User: How does a small protein hold on to a site made of an exposed strand edge, a tryptophan and a stretch of helix bearing an aspartate? The target is a DUF4019 domain-containing protein from Paraburkholderia.

Target sequence: MKHRFTKLAATTLLMSFAAGAMAAGTSADELLHDADAVLQQIDASHGGALWDNAAPFVKTKFERAQFITQLQQQRQSYGAVSSRGWASVTRLQYTNSHDVPDGLYANVDYASHTTDGQTVFELVSFRLESDGQWRLVGYNARRNQERNATVQPAAPKP

Starting minibinder: MKLTVVDIKKLTDGYYRILLKDEEAEVDTYYYLYLEEDDDGVVAAQFLTEDGELLLFINDERLNKLSLSERAEKAIAKIEA

The two are predicted to dock like this:
Amino acid sequence: MKHRFTKLAATTLLMSFAAGAMAAGTSADELLHDADAVLQQIDASHGGALWDNAAPFVKTKFERAQFITQLQQQRQSYGAVSSRGWASVTRLQYTNSHDVPDGLYANVDYASHTTDGQTVFELVSFRLESDGQWRLVGYNARRNQERNATVQPAAPKP
Amino acid sequence: MKLTVVDIKKLTDGYYRILLKDEEAEVDTYYYLYLEEDDDGVVAAQFLTEDGELLLFINDERLNKLSLSERAEKAIAKIEA
């Protein structure tokens, strides 16, 4: 009896936490923190850590090496970064999309400055999972900010 | 009204625009909430209609000790009250 009550209480606490996390004002600080950690891991070439924190659908749709390589290629398309500043945090609800599973997604966009004087926009995308954690979906680097409106998971080759 | 955060843009250091959706409205209804901090540390919040009509101005120095999310939450709570 005590073990079943303990498991039920832990499940109830997780449900309460997830509901609280979806309340008004949740997650901008959390998303900024999570996106900063992803950028640090990308800079450090910690591809294994990035994969381990990827959303489940990413792990079923993509090969591990392909996902890591695509993230690193995006990062390697520009040189050393002298500064980063976040520019936006956007929540995106997808339903009946052919590209990604239904769910709540988030984009954190950065304006990053390279040491050679260029601006690069870095987008980190997440999906909110049922355990209340934002899990990594993708990373994109581009020179025109206008492309930050949608979730952009790594695309496999045909 | 029940307001949820859709998007947060940093317009410049210490000045943010927050897009809010009213979840209780029958038609998709959006508002802007601007949060700013001046050089003296005074924090202001401005609640506007989507077309720019100011509905509420909040000037509360206690907000300057809070994170961005906490300042947004407190401003939203005052608006919803």
């Amino acid at each position: 009896m005590k073990h079943r009550f303990t498991k039920l209480a832990a499940t109830t606490l997780l449900m309460s936490f997830a509901a609280g996390a979806m309340a008004a004002g949740t997650s901008a600080d959390e998303l900024l923190h999570d996106a900063d950690a992803v950028l640090q891991q990308i800079d450090a070439s910690h591809g294994g850590a990035l994969w381990d924190n990827a959303a489940p659908f990413v792990k079923t749709k993509f090969e591990r090496a392909q996902f890591i390589t695509q993230l690193q290629q995006q990062r390697q398309s520009y040189g050393a970064v002298s500064s980063r500043g976040w520019a936006s945090v956007t929540r995106l609800q997808y339903t009946n999309s052919h590209d990604v599973p239904d769910g709540l997604y988030a984009n954190v966009d950065y304006a990053s400055h390279t040491t050679d004087g260029q601006t690069v926009f870095e987008l980190v995308s997440f999906r909110l999972e049922s355990d209340g954690q934002w899990r990594l979906v993708g990373y994109n680097a581009r020179r025109n900010q206008e492309r930050n409106a949608t979730v952009q998971p790594a695309a496999p080759k045909p | 009204m029940k307001l949820t955060v859709v998007d947060i843009k940093k317009l410049t250091d210490g000045y943010y625009r927050i897009l809010l959706k009213d979840e209780e409205a029958e038609v998709d209804t959006y508002y802007y909430l601007y949060l700013e901090e001046d050089d003296d540390g005074v924090v202001a919040a401005q609640f506007l209609t989507e077309d720019g009509e100011l509905l509420l101005f909040i000037n509360d120095e206690r907000l300057n000790k809070l994170s961005l999310s906490e300042r947004a939450e407190k401003a939203i709570a005052k608006i919803e009250a």

Expert: It has to replace the water around polar groups with hydrogen bonds while covering a greasy ring. Every structure and outcome here is computed, not measured.

In the starting model, binder strand 1 pairs backbone to backbone with the target: its Val6, Ile8 and Lys10 meet target Arg91, Val89 and Ala87, respectively. Binder Ile8, Lys10, Tyr16 and Leu68 gather around target Trp86. At the target helix, binder Ser67 and Ser69 hydrogen-bond to Asp29, and binder Glu73 rests against Gly25.

User: What does Y16T+E73T do?

Expert: This candidate is predicted to bind far worse than the start. Binder Tyr16, on strand 2, normally touches target Trp86, and Glu73, on helix 2, touches target Gly25. Threonine may be too short for either job, but the model finds no reliable pose, and the two effects cannot be separated.

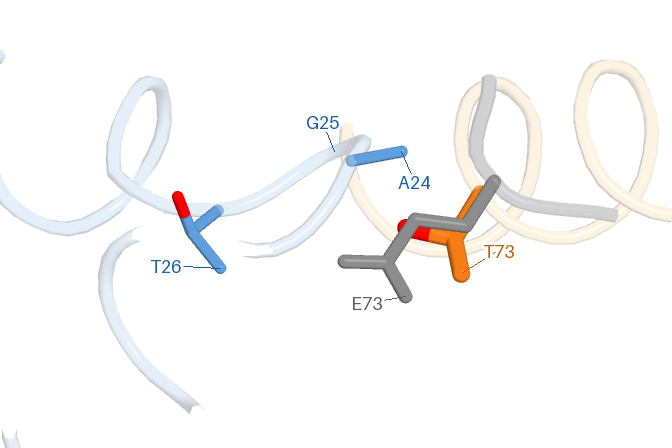
E73T laid onto the earlier pose near target Ala24, Gly25 and Thr26, with the old side chain gray, the new one orange and target residues blue. Only one of the repeated predictions is pictured each time, with dashes for its possible hydrogen bonds; the text follows the consensus of the predictions, so the two can differ.

User: And D7P+I8T?

Expert: Predicted binding is far worse again. Both edits fall in strand 1, where Asp7 hydrogen-bonds to target Thr90 and Ile8 lies against target Trp86. Proline lacks a backbone NH and fits strands poorly, while threonine offers less nonpolar surface. Either could explain why the binder has no settled placement.

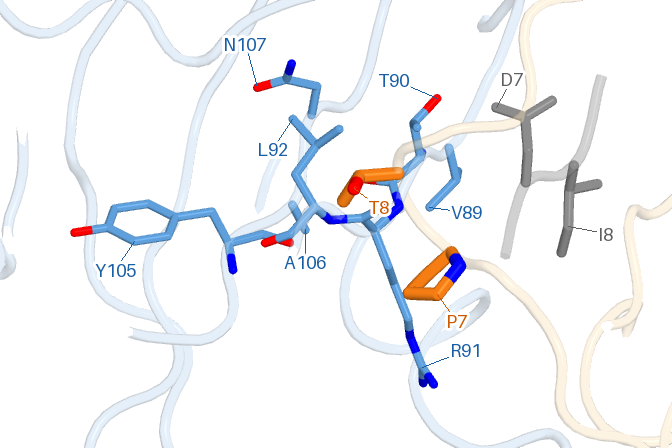
D7P+I8T laid onto the earlier pose, with target residues including Val89, Thr90 and Arg91.

User: What about L48Y?

Expert: It is predicted to bind worse, and its pose is uncertain. Binder Leu48, on strand 4, has no lasting contact with the target, so the contacts do not explain the loss.

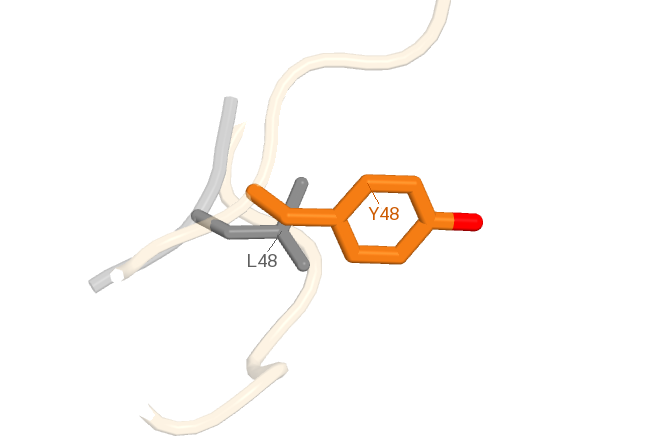
L48Y laid onto the earlier pose, with no target residue close enough to draw.

User: How does S69T fare?

Expert: The model predicts worse binding. Ser69, on binder helix 2, sits against target Asp29 and hydrogen-bonds to both its side chain and its backbone. Threonine keeps the hydroxyl yet yields no dependable pose, which suggests that its extra methyl group is hard to accommodate.

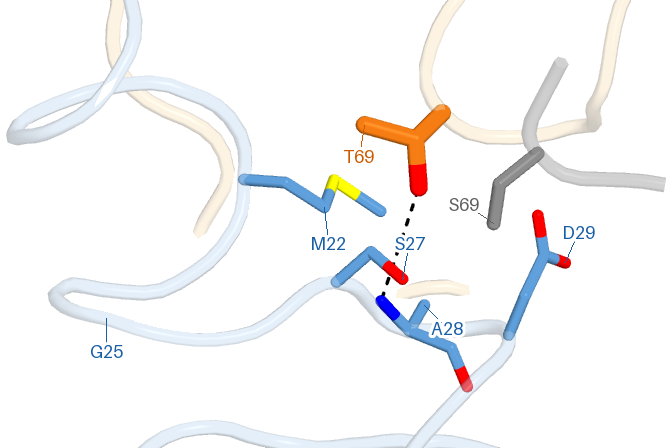
S69T with target Met22, Gly25, Ser27, Ala28 and Asp29.

User: What happens with S69F+E73D?

Expert: This pair is predicted to bind worse, so the start remains the running best. Phenylalanine puts a bulky ring where a hydroxyl meets target Asp29, and aspartate shortens the side chain beside target Gly25. Crowding by the ring is plausible, but the complex is poorly defined and this candidate isolates neither edit.

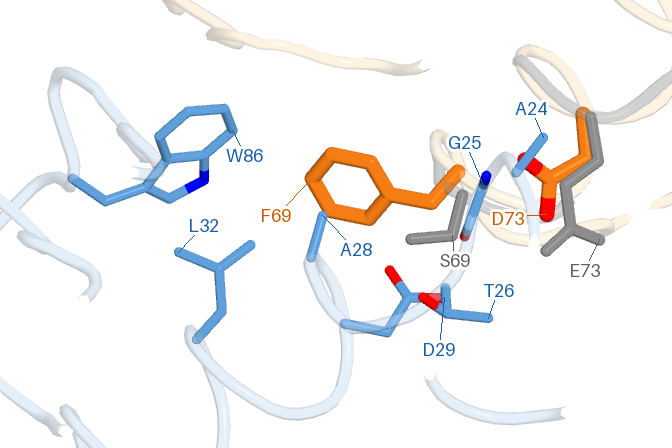
S69F+E73D laid onto the earlier pose, with target residues including Gly25, Asp29 and Trp86.

User: And S69G?

Expert: It is predicted to bind better and becomes the running best. Serine's contacts give way to a hydrogen bond from the backbone of binder Gly69 to target Asp29, and the pose shifts. Losing the side chain may let the helix settle more comfortably against the aspartate, which fits the poorer showing of larger residues here.

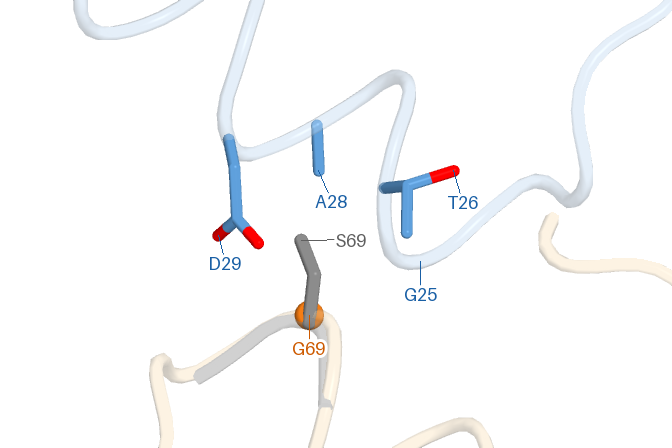
S69G with target Gly25, Thr26, Ala28 and Asp29.

User: With S69G carried forward, what does L48Y do?

Expert: The candidate is predicted to bind far worse. Unlike leucine, binder Tyr48 reaches target Pro158. The pose shifts, bringing binder Ser67 against target Asp29 but breaking the hydrogen bond from binder Lys10 to the backbone of target Trp86. The added contacts may come at the price of a poorer fit along the strand.

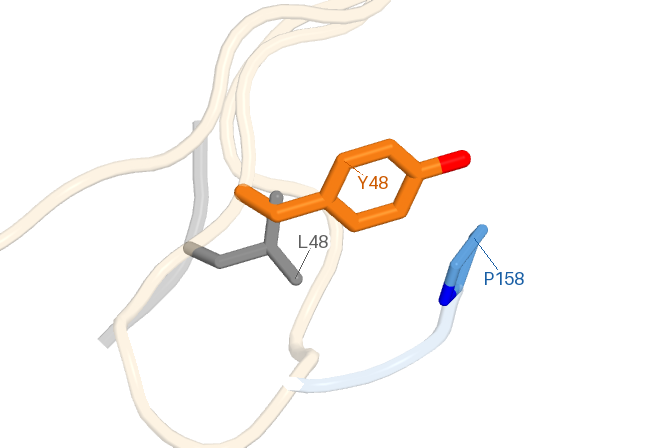
L48Y with target Pro158, the old binder laid onto the new pose.

User: What about E70V+E73Y?

Expert: Far worse binding is predicted, with no trustworthy pose. On binder helix 2, Glu70 only grazes target Asp29, while Glu73 lies against target Gly25. The edits remove two negative charges and add a ring and a valine, which is a poor helix former. Any of these changes could contribute.

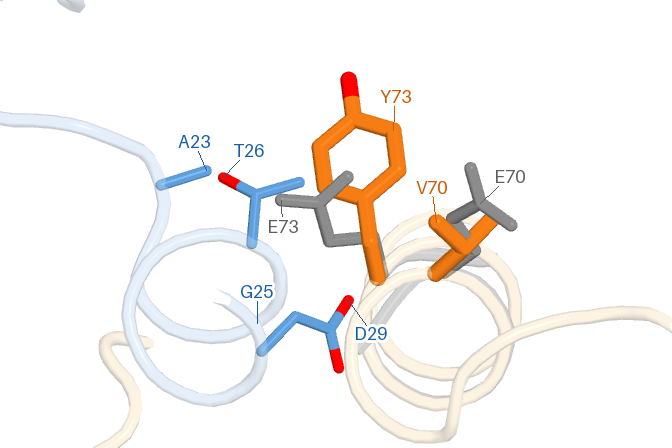
E70V+E73Y laid onto the earlier pose, with target Ala23, Gly25, Thr26 and Asp29.

User: How does E73D do by itself?

Expert: It is predicted to bind better, and joins S69G in the running best. Binder Asp73 keeps glutamate's contact with target Gly25 and adds hydrogen bonds to the backbone of target Gly25 and Thr26. The charge is unchanged, so the gain probably comes from geometry: a shorter side chain positions the carboxylate to accept bonds from backbone NH groups. This also points to phenylalanine as the likely problem in S69F+E73D.

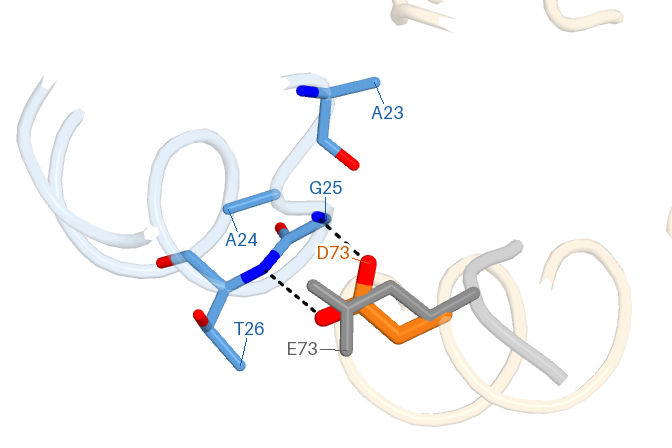
E73D with target Ala23, Ala24, Gly25 and Thr26.

User: And L68Y?

Expert: That candidate is predicted to bind far worse. Leu68, on binder helix 2, nestles against target Trp86, whereas the tyrosine version cannot be placed with confidence. A longer, rigid side chain with a polar tip probably fits poorly in this nonpolar cluster.

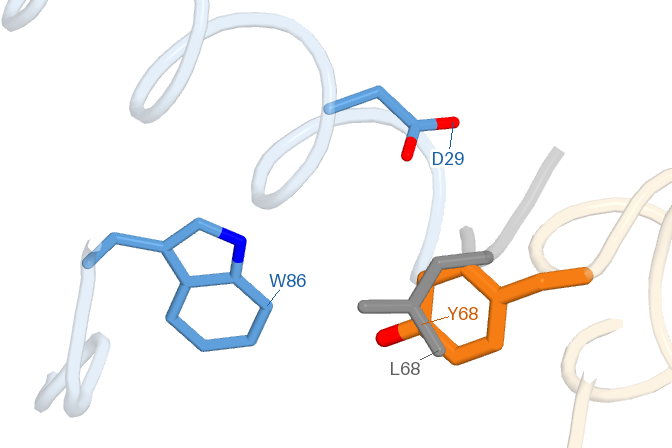
L68Y laid onto the earlier pose, with target Asp29 and Trp86.

User: What does D7E change?

Expert: Predicted binding stays about the same, and the edit is not kept. Binder Asp7 hydrogen-bonds to target Thr90, while the longer glutamate forms a salt bridge with target Arg147 instead. One polar interaction seems to substitute for the other.

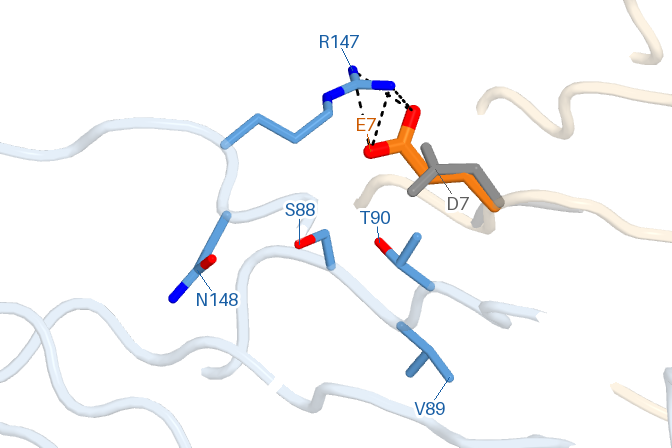
D7E with target Ser88, Val89, Thr90, Arg147 and Asn148.

User: What about V5I+A72I?

Expert: The pair is predicted to bind better, and both edits enter the running best. On strand 1, Val5 only brushes target Ala23 and Arg91, whereas Ile5 sits against target Ala24. On helix 2, Ala72 skims target Gly25, and Ile72 has no persistent target contact. The new nonpolar contact at position 5 may help, as might packing within the binder at position 72, but neither edit is tested alone.

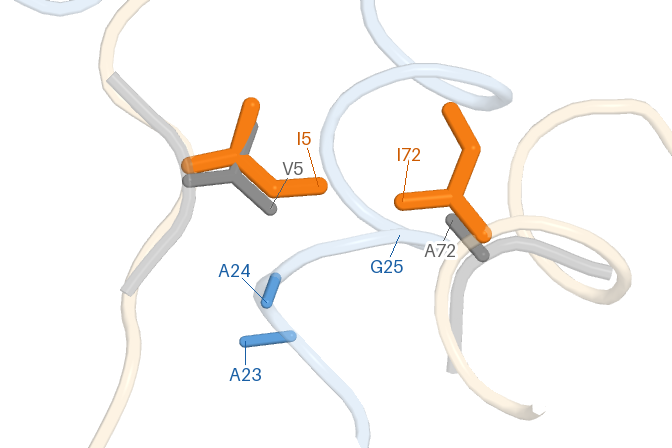
V5I+A72I with target Ala23, Ala24 and Gly25.

User: How does A44T fare?

Expert: It is predicted to bind about as well, so the running best keeps Ala44. Neither residue at this strand 4 position steadily touches the target. The pose shifts, and binder Asp73 regains a hydrogen bond to the backbone of target Thr26 that the running best now lacks, without evident benefit.

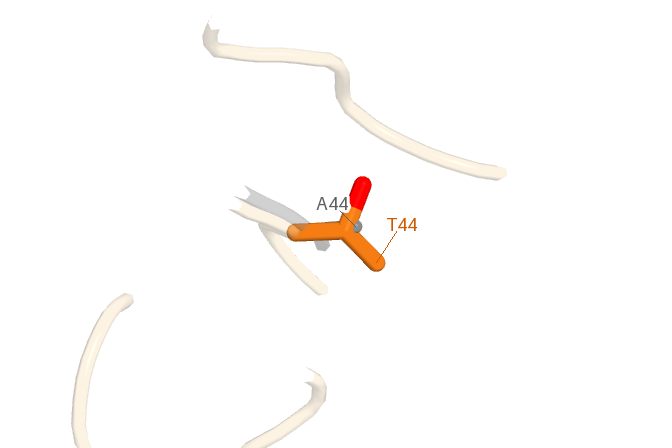
A44T with the old binder laid onto the new pose and no target residue close enough to draw.

User: And D73T?

Expert: The prediction is far worse binding. Binder Asp73 hydrogen-bonds to the backbone of target Gly25, and with threonine no convincing complex emerges. A neutral hydroxyl on a branched side chain is apparently a poor substitute for the carboxylate.

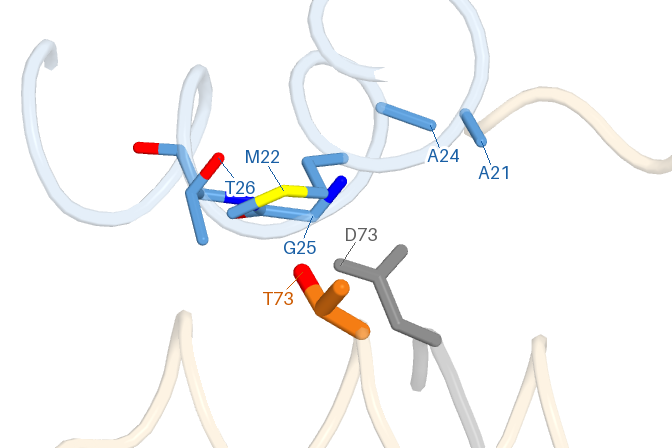
D73T laid onto the earlier pose, with target residues including Ala24, Gly25 and Thr26.

User: What does L48Y do in the current running best?

Expert: Here predicted binding is essentially unchanged, and the edit is left out. Neither leucine nor tyrosine keeps contact with the target. The earlier penalties therefore seem to depend on the rest of the binder, perhaps because this version holds its pose more firmly.

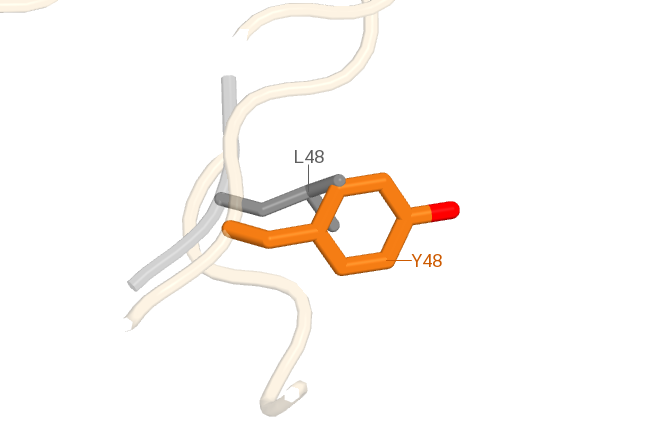
L48Y, with no target residue close enough to draw.

User: What about Y16Q?

Expert: It is predicted to bind about equally well, so Tyr16 stays. Glutamine still lies against target Trp86, and binder Ile8, Lys10 and Asp73 gain contacts with target Val89, Ala87 and Gly25, respectively. An aromatic ring appears dispensable at this position, at least in this design.

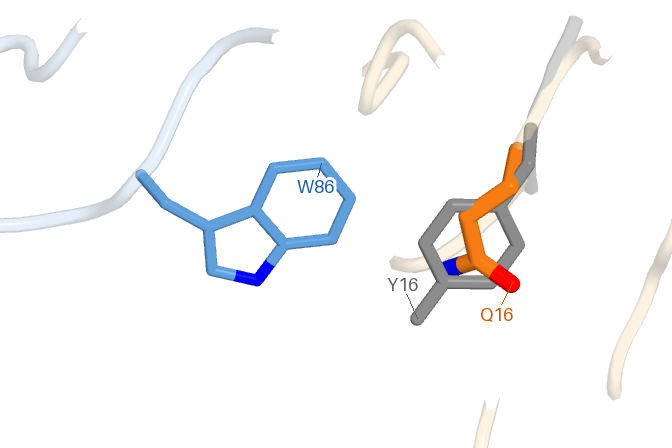
Y16Q with target Trp86.

User: How about D73H?

Expert: This candidate is predicted to bind far worse. The carboxylate that bonds to the backbone of target Gly25 gives way to a larger, mostly neutral ring. The pose is too uncertain to show whether bulk or lost charge matters more.

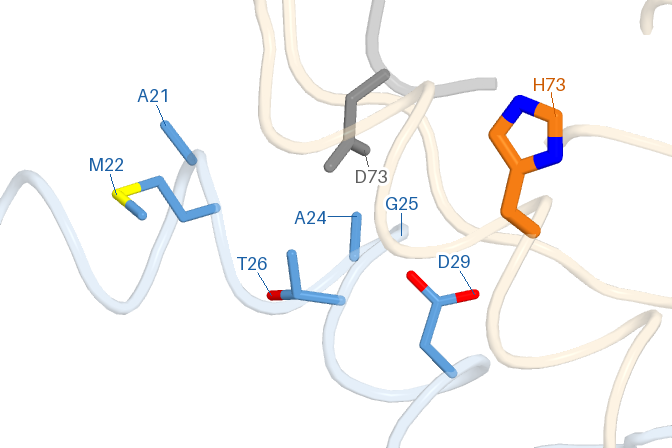
D73H laid onto the earlier pose, with target residues including Gly25, Thr26 and Asp29.

User: And D73Y?

Expert: It too is predicted to bind far worse. The binder adopts a different pose, with Tyr73 leaning on target Ala28 and the hydrogen bond to target Gly25 gone. Contact from a ring seems unable to replace that polar anchor.

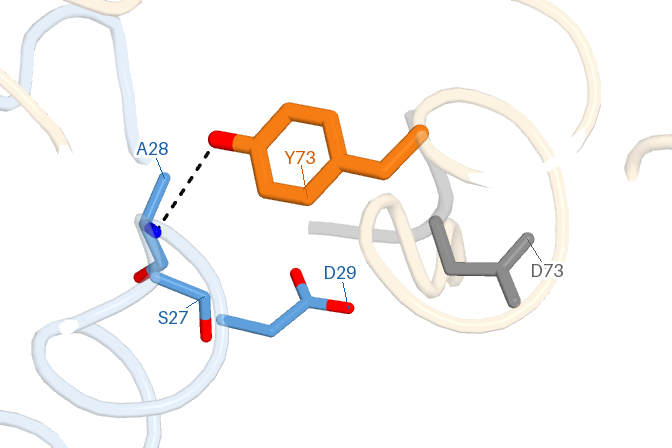
D73Y with target Ser27, Ala28 and Asp29, the old binder laid onto the new pose.

User: Which design comes out best overall?

Expert: The one carrying V5I+S69G+A72I+E73D. It is predicted to bind far better than the start, and its interface is modelled with confidence.

Its sequence: MKLTIVDIKKLTDGYYRILLKDEEAEVDTYYYLYLEEDDDGVVAAQFLTEDGELLLFINDERLNKLSLGERIDKAIAKIEA

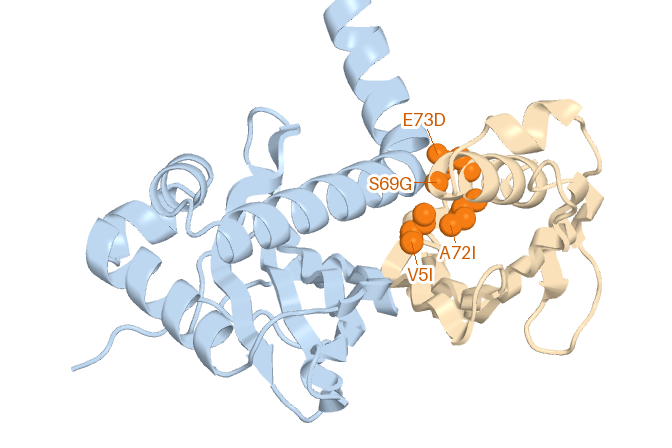
The whole final complex, with the target pale blue, the binder pale orange and side chains that differ from the start as orange spheres.

User: What does this target want from a binder?

Expert: The predictions favor a regular edge strand, with binder positions 6, 8 and 10 pairing with the backbone of target Arg91, Val89 and Ala87. Position 7 accepts either aspartate or glutamate. Around target Trp86, they favor keeping the aliphatic Ile8 and Leu68 alongside Lys10, while position 16 can be tyrosine or glutamine.

At the target helix, they favor short side chains and well-placed hydrogen bonds: binder Ser67 and the backbone of Gly69 for target Asp29, and binder Asp73 for the backbone of target Gly25. Isoleucines at binder positions 5 and 72 are favored as a pair, with Ile5 covering target Ala24.

The predictions argue against threonine or a bulky ring at binder position 69, tyrosine at 68, and threonine, histidine or tyrosine at 73. They also disfavor proline at 7 combined with threonine at 8, and tyrosine at 48 is neutral at best.